# A nanobody against a DUF4440 domain-containing protein

The target is a DUF4440 domain-containing protein from a Flavobacteriaceae bacterium.

Target sequence: MTNYKLLFFLLFTFLVSGQTKISLNDSISIIKVLKFQEEAWNAGNINKFMEGYLKSDKIVFTGSNGSIYGWEETKKRYLRKYSNRTLMGNLKFKIINFQKLSENLIQMQGSFYLKRKIDDSKGFFSLIWKQEKEKWFIISDHTSVSK

Starting nanobody, numbered sequentially along the chain: QVQLVESGGGLVQPGGSLRLSCAASGSTGIVLGMGWYRQAPGKQRELVAHIFSLGYIIYADSVKGRFTISRDNAKNTVYLQMNSLKPEDTAVYYCNEVNVDGASLSVGTPRYDTSWGQGTQVTVSS

Predicted complex (target, then binder):
């Protein structure tokens, strides 16, 4: 009788904790991807930057002009908007928080800063990350530029 | 080969403060974060605080509001300011570095490495 109550209590507390908190390993994995995107951008490599996004026609990027669907269209948008090194500038990301949505879905809030000779650009983003075969990819990106 | 050198441990009264430092040298690849773990006698090593690149910080619930982690990127050094110390904080404190081989960027592997210091003793007693 006592052993079952103790065991049940321990199992219940473990399950609740494990279901609501982002793991250290998942944090490291996602931060690694975002850090690599930052470095790829600063090396002028939009192709490598795009590797942070899931290669799918169903991902979404939303900015001030509305939503763009698919990996290829998102890449074209980046190439159009940031057509040279001056426009790309030097990117710095900051992570504000993580929220675990499900076992394989994590939401991230963050900010970006682009240091550019012509002007600086900064803003905030909300990303949804999906885990596929032990790798994390962006599937939804909402980015707002600050005025 | 990463070398992590901790300093700042010691004996302090309850309610006191200590500041731990950990200097890293020989780091390879991309450093994703540095932090502190602690191990009390007869217990498992537990996370205390970790500061990641891009500004993300994690604290154990037991130290929130009392401990502050910070980093000097130019010196590759992480600090732990420990205020309002309690006897329960008595432990060996270990510095930790998380890094990724630069070649892993092109492979997309989830692999990363961790490195540990030798530890510094913190004792909180009256």
């Amino acid at each position: 009788m006592t052993n079952y109550k103790l065991l049940f209590f321990l199992l219940f507390t473990f399950l609740v904790s494990g279901q609501t908190k982002i793991s250290l390993n998942d944090s490291i994995s996602i931060i690694k991807v975002l850090k690599f995107q930052e470095e790829a951008w600063n090396a002028g490599n939009i192709n490598k930057f795009m590797e942070g996004y899931l290669k799918s026609d169903k991902i979404v990027f939303t900015g001030s002009n509305g939503s763009i669907y698919g990996w290829e269209e998102t890449k074209k948008r980046y190439l159009r908007k940031y057509s040279n090194r001056t426009l790309m500038g030097n990117l710095k990301f900051k992570i504000i928080n993580f929220q675990k949505l499900s076992e394989n879905l994590i939401q991230m809030q963050g900010s970006f800063y682009l240091k550019r000779k012509i002007d600086d650009s900064k803003g905030f983003f909300s990303l949804i990350w999906k885990q596929e075969k032990e790798k994390w990819f962006i599937i939804s990106d909402h980015t707002s530029v600050s005025k | 080969q990463v070398q992590l050198v901790e300093s700042g441990g010691g004996l302090v009264q309850p309610g006191g403060s200590l500041r731990l430092s950990c200097a890293a040298s020989g780091s390879t690849g991309i450093v994703l974060g540095m932090g502190w773990y602690r191990q009390a006698p007869g217990k498992q090593r537990e996370l205390v605080a970790h500061i990641f690149s891009l500004g993300y910080i994690i604290y154990a619930d037991s130290v929130k509001g009392r401990f502050t982690i910070s980093r000097d990127n130019a010196k590759n050094t992480v600090y732990l300011q420990m205020n309002s110390l309690k006897p329960e904080d008595t432990a060996v404190y270990y510095c930790n570095e998380v890094n990724v081989d630069g070649a892993s960027l092109s492979v997309g592997t989830p692999r990363y490495d961790t490195s540990w210091g030798q530890g510094t003793q913190v004792t909180v007693s009256s």

All structures and outcomes described here are computed, and none comes from a binding experiment.

## The CDR3 loop and position 54 of CDR2

Round 1. What does T109G do in the binder's CDR3?

Prediction: The modelled interface improves, and this design becomes the running best. Thr109 hydrogen-bonds to target Lys32 through its backbone, and glycine keeps that bond. The contacts do not explain the gain, though glycine may let the loop bend more easily.

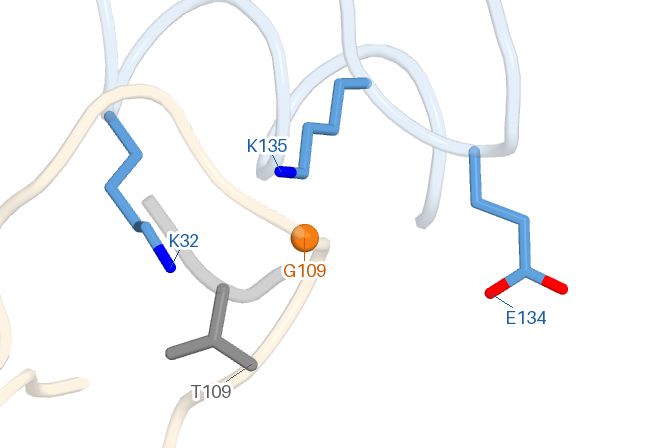
T109G beside target Lys32, Glu134 and Lys135, with the old side chain in gray, the new residue in orange and target residues in blue. Dashes in these pictures mark polar contacts in a single prediction; some don't hold up in repeat predictions, and the text doesn't count them.

Round 2. How does the CDR3 substitution S104D fare?

Prediction: The computed result is essentially unchanged, so Ser104 stays. Serine has no lasting contact with the target, and aspartate only grazes target Lys32, without forming a salt bridge.

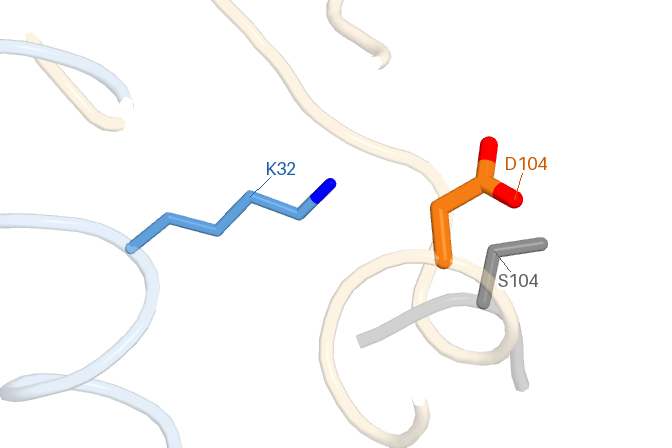
S104D with target Lys32.

Round 3. What happens when L54F in CDR2 is paired with V107A in CDR3?

Prediction: This is a large predicted loss, and neither substitution is kept. Leu54 rests against target Leu34, Lys35, Phe93 and Ile95, with a hydrogen bond between its backbone and that of Ile95. Phenylalanine here lacks that bond and meets only target Ile31 and Ile95.

Alanine gives up Val107's contacts with target Val33, Phe36, Glu51 and Phe137. Elsewhere, binder Ile30 leaves target Glu39, and binder Gly109 loses its bond to target Lys32. Either substitution, or their combination, could be responsible.

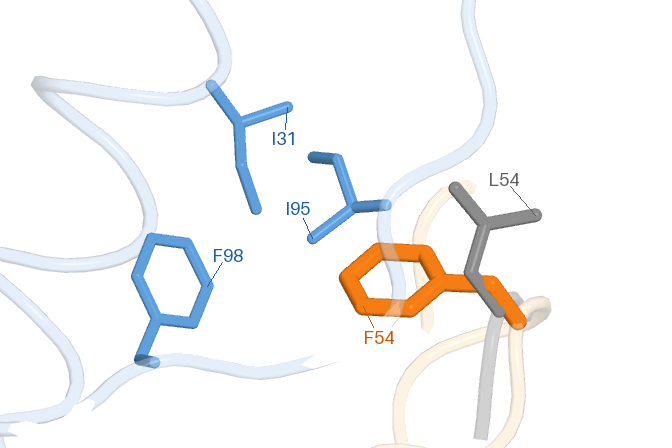
L54F near target Ile31, Ile95 and Phe98, with the old binder laid onto the new pose.

Round 4. What is the effect of R111K in CDR3?

Prediction: The modelled interface holds level, and the running best keeps Arg111. Lysine preserves the positive charge but loses the backbone hydrogen bond to target Lys32, while binder Val107 parts from target Phe137. Neither contact appears essential.

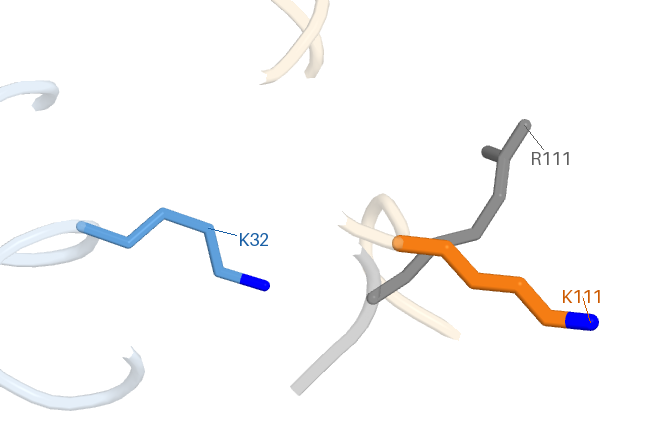
R111K with target Lys32.

Round 5. How do the neighboring CDR3 substitutions S106I and V107A fare together?

Prediction: The pair is computed to be neutral and is not carried forward. Ser106 only skims target Lys32 and Phe36, whereas isoleucine settles against Phe36. Ala107 again loses valine's contacts and just brushes target Lys135, while binder Ser104 gains a backbone hydrogen bond to target Lys32. The new contacts may offset the lost ones, or Val107 may contribute little.

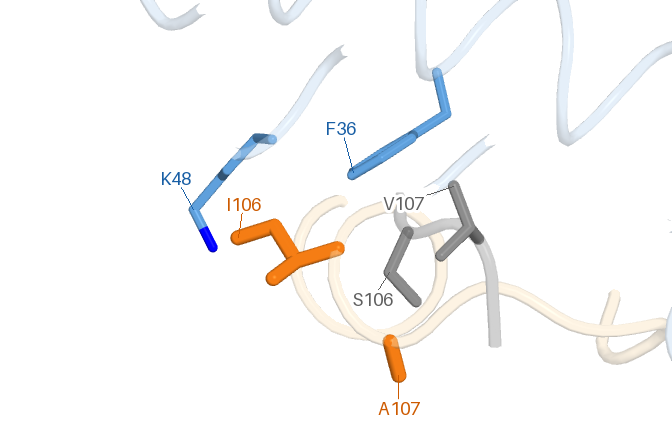
S106I and V107A near target Phe36 and Lys48, with the old binder laid onto the new pose.

Round 6. What does V98F do at the base of CDR3?

Prediction: The modelled interface deteriorates, so Val98 remains. Valine lies against target Ile28, and phenylalanine reaches both Ile28 and Leu24. The added contact does not account for the loss, but the ring may be too bulky for this spot.

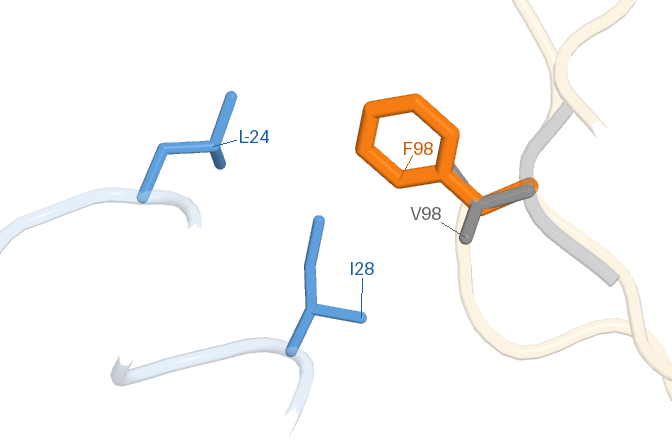
V98F with target Leu24 and Ile28.

## Around target Ile31 and Lys35

Round 7. What follows from placing a negative charge in CDR1 with L32E?

Prediction: The substitution is computed to be unfavorable and is dropped. Binder Leu32 lies along target Lys32 and Lys35. Glutamate instead touches target Ile31 and forms a salt bridge with Lys35.

The surroundings rearrange as well. Binder Ser53 gains contact with target Lys35, and binder Pro110 with target Ile28 and Ser29, but binder Ile30 leaves target Glu39 and binder Tyr56 leaves target Ile31 and Asn97. Lysine has a long nonpolar stem, and covering it may be worth more here than pairing with its charge.

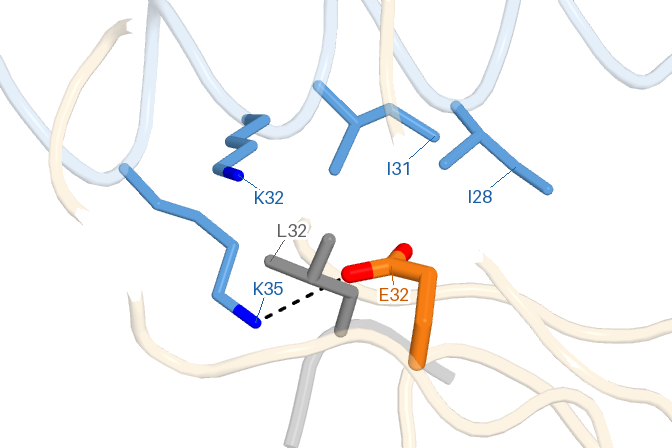
L32E among target Ile28, Ile31, Lys32 and Lys35.

Round 8. What if the CDR2 substitutions F52L and L54F are made together?

Prediction: The result is a predicted gain, and both enter the running best. Leu52 keeps the old ring's contacts with target Ile28 and Ile31 but releases Leu24, which binder Leu47 now touches. Phe54 retains all of leucine's partners, including the backbone bond to target Ile95, and adds target Ile31, Glu38 and Lys94.

The new ring thus spans a target helix and a strand. L54F was also part of the large loss in round 3, so its setting seems to matter. A smaller residue at 52 may help it seat, although neither substitution is tested alone.

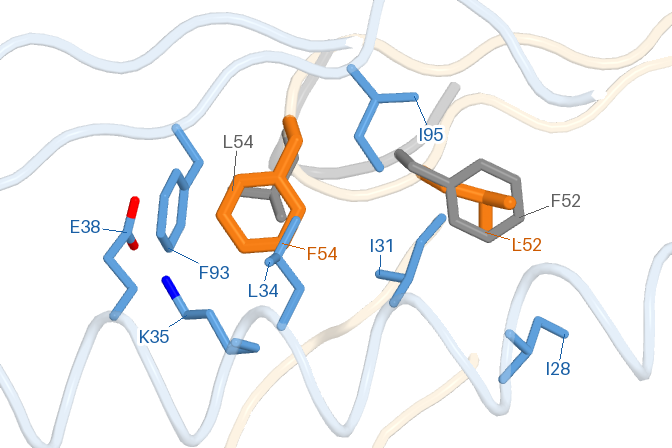
F52L and L54F with target Ile28, Ile31, Leu34, Lys35, Glu38, Phe93 and Ile95.

Round 9. How does the design respond to F54V in CDR2 with P110S in CDR3?

Prediction: The modelled interface deteriorates sharply, and both are discarded. Val54 keeps the backbone bond and the contacts with target Ile31 and Ile95, but no longer reaches Leu34, Lys35, Glu38, Phe93 or Lys94. Binder Leu52 also loses target Ile28, and binder Tyr56 loses target Ile31.

Position 110 stays peripheral, with proline grazing target Lys32 and serine grazing Lys32 and Glu134. An underfilled site at 54 is a plausible cause, though removing proline could also loosen CDR3.

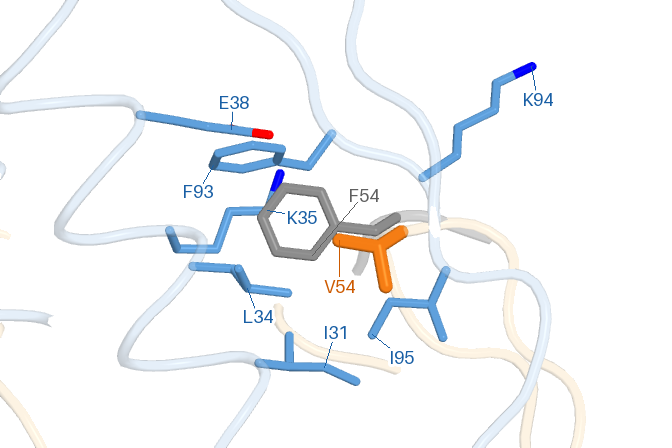
F54V with target Ile31, Leu34, Lys35, Glu38, Phe93, Lys94 and Ile95.

## CDR3 and the far end of CDR2

Round 10. What does S104D do in the present running best?

Prediction: Once more there is no clear predicted change, and Ser104 stays. As before, serine makes no stable contact and aspartate comes only fleetingly near target Lys32.

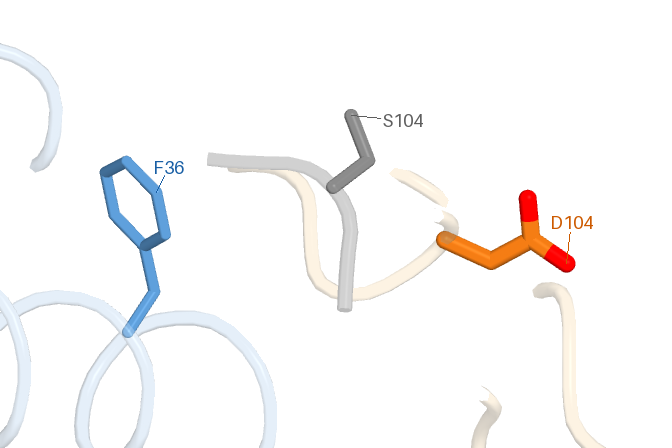
S104D with target Phe36.

Round 11. What comes of combining Y59Q in CDR2 with L105D in CDR3?

Prediction: The pair is computed to be strongly unfavorable and is rejected. In the running best, Tyr59 lightly touches target Lys21, and Leu105 leans on target Phe36. The variant cannot be placed reliably on the target, so its contacts are unknown. Aspartate would be a poor partner for the face of an aromatic ring, but its effect cannot be separated from that of Y59Q.

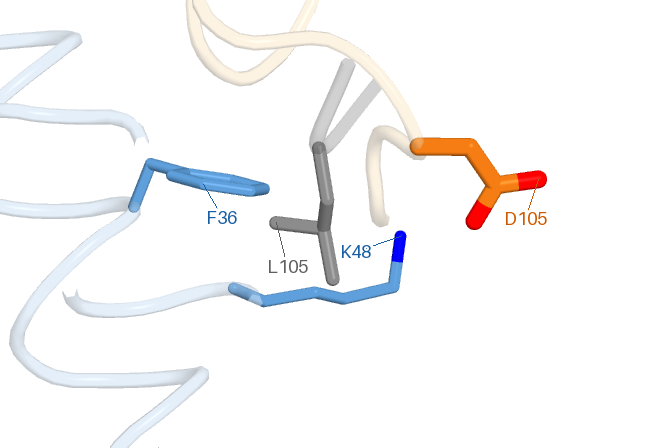
L105D with target Phe36 and Lys48.

Round 12. How does R111N fare in CDR3?

Prediction: The modelled interface is about as good as before, and Arg111 is retained. Arginine has only a glancing contact with target Lys32 in this design, while asparagine makes a backbone hydrogen bond to it. Together with round 4, this suggests that the bond matters little.

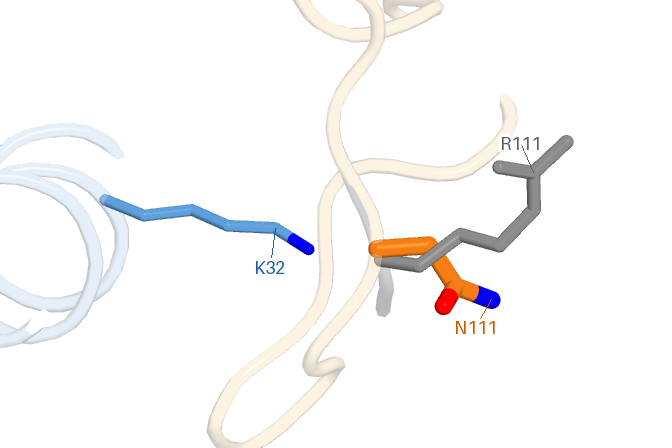
R111N with target Lys32.

## CDR1 and position 56 of CDR2

Round 13. What happens when L32Y puts an aromatic ring in CDR1?

Prediction: A large predicted loss follows, so Leu32 stays. Leucine fits against target Lys32 and Lys35, whereas the tyrosine variant yields no dependable binding arrangement to inspect. Since glutamate also loses ground here, the position seems to suit a nonpolar side chain of moderate size.

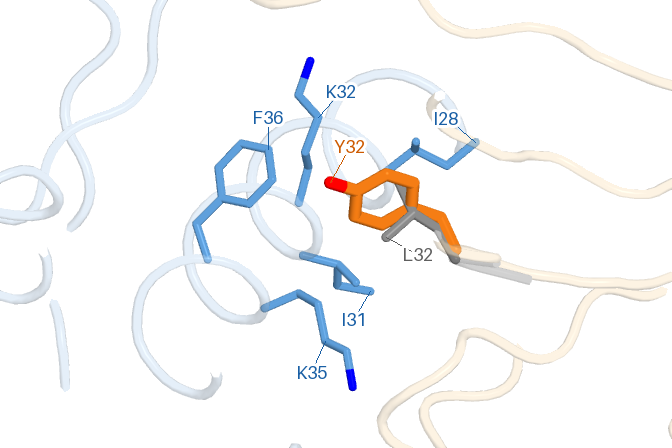
L32Y near target Ile28, Ile31, Lys32, Lys35 and Phe36, with the variant laid onto the earlier design's pose.

Round 14. What do I30D in CDR1 and S104N in CDR3 do together?

Prediction: The modelled interface deteriorates badly, and neither is adopted. Asp30 keeps isoleucine's contact with target Lys35 and adds a salt bridge to it. Position 104 has no lasting contact as either serine or asparagine.

The binder shifts, however. Its Leu32 trades target Lys32 for Ile31, its Phe54 picks up target Asn97 and Phe98, and its Leu52 comes away from target Ile28 and Ile31. The lost hydrophobic packing may outweigh the charge pair, though the round does not isolate either substitution.

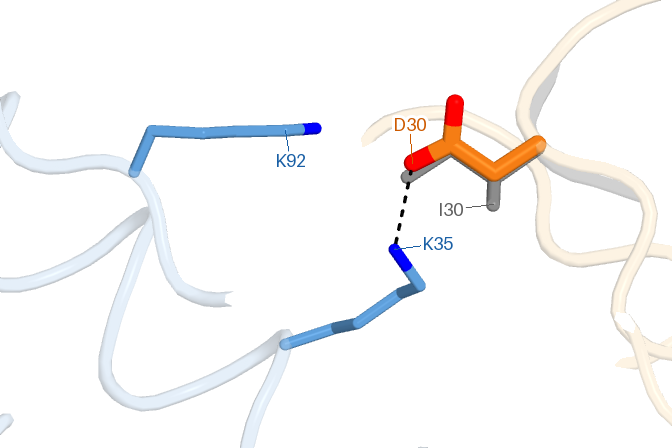
I30D near target Lys35 and Lys92, with the old binder laid onto the new pose.

Round 15. What is the effect of I30L in CDR1?

Prediction: It is computed to be highly unfavorable, and Ile30 remains. Both isomers contact target Lys35, but binder Leu52 loses target Ile28. That small difference hardly explains so large a loss. Isoleucine's branching close to the backbone may help shape CDR1, which would also fit the aspartate result.

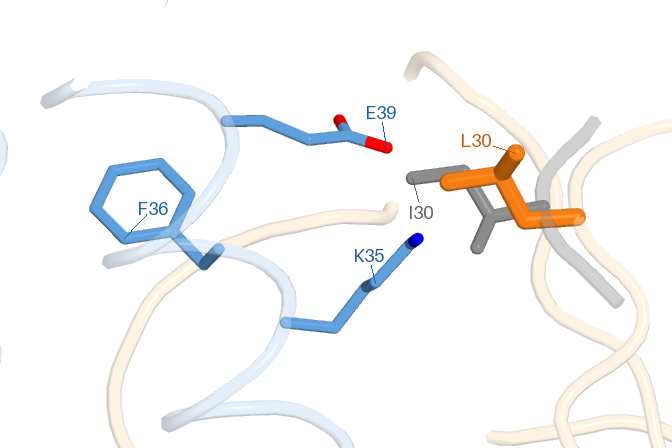
I30L with target Lys35, Phe36 and Glu39.

Round 16. What does Y56V do in CDR2?

Prediction: There is neither a predicted gain nor a loss, and the running best keeps Tyr56. Valine meets the same target residues, Ile31, Ile95 and Phe98, which suggests that this hydrophobic patch needs neither tyrosine's ring nor its hydroxyl.

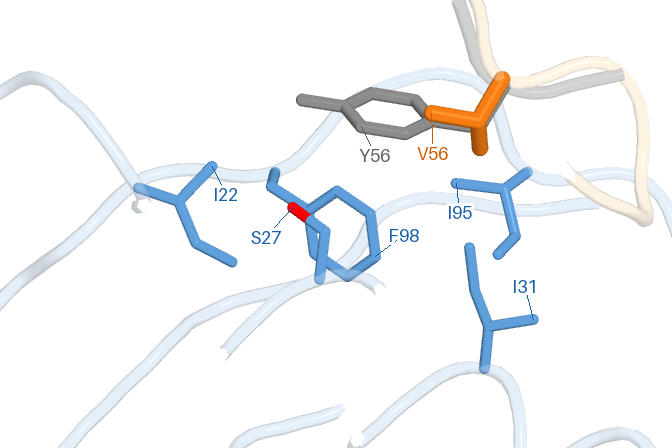
Y56V with target Ile22, Ser27, Ile31, Ile95 and Phe98.

## The interface as a whole

The best design overall comes from round 8 and carries T109G, F52L and L54F. It is a predicted gain over the starting nanobody, and its interface is modelled with confidence.

Final sequence: QVQLVESGGGLVQPGGSLRLSCAASGSTGIVLGMGWYRQAPGKQRELVAHILSFGYIIYADSVKGRFTISRDNAKNTVYLQMNSLKPEDTAVYYCNEVNVDGASLSVGGPRYDTSWGQGTQVTVSS

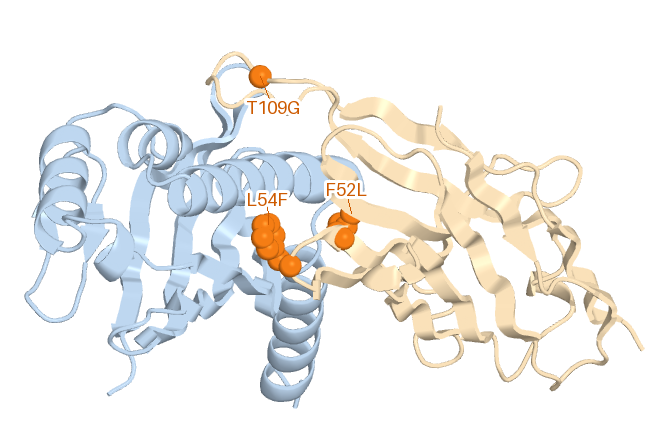
The final complex, with the target in pale blue, the binder in pale orange and the side chains that differ from the start as orange spheres.

What does this target want from a binder?

The predictions favor well-fitted nonpolar contact along the target's helical stretch from Leu24 to Glu38 and the adjacent strand. CDR2 is central. Leucine at 52 covers target Ile28 and Ile31, paired with phenylalanine at 54, which spans helix and strand and bonds to the backbone of target Ile95. Either tyrosine or valine serves at 56.

In CDR1, they favor isoleucine at 30 and leucine at 32 against target Lys35. In CDR3, they favor valine at 98, glycine at 109 and, less certainly, leucine at 105 against target Phe36. Binder positions 104 and 111 tolerate the single substitutions tried. The salt bridge from binder Asp61 to target Lys21 and the hydrogen bond from binder Tyr112 to target Asn25 appear in both the starting and final designs, but their importance is untested.

The predictions argue against aromatic bulk at binder positions 32 and 98, against even leucine at 30 and, on evidence from a paired substitution, against shrinking 54 to valine. They also discourage trading nonpolar contacts for negative charges: every variant with an acid at 30, 32 or 105 is a predicted loss, even when a salt bridge forms.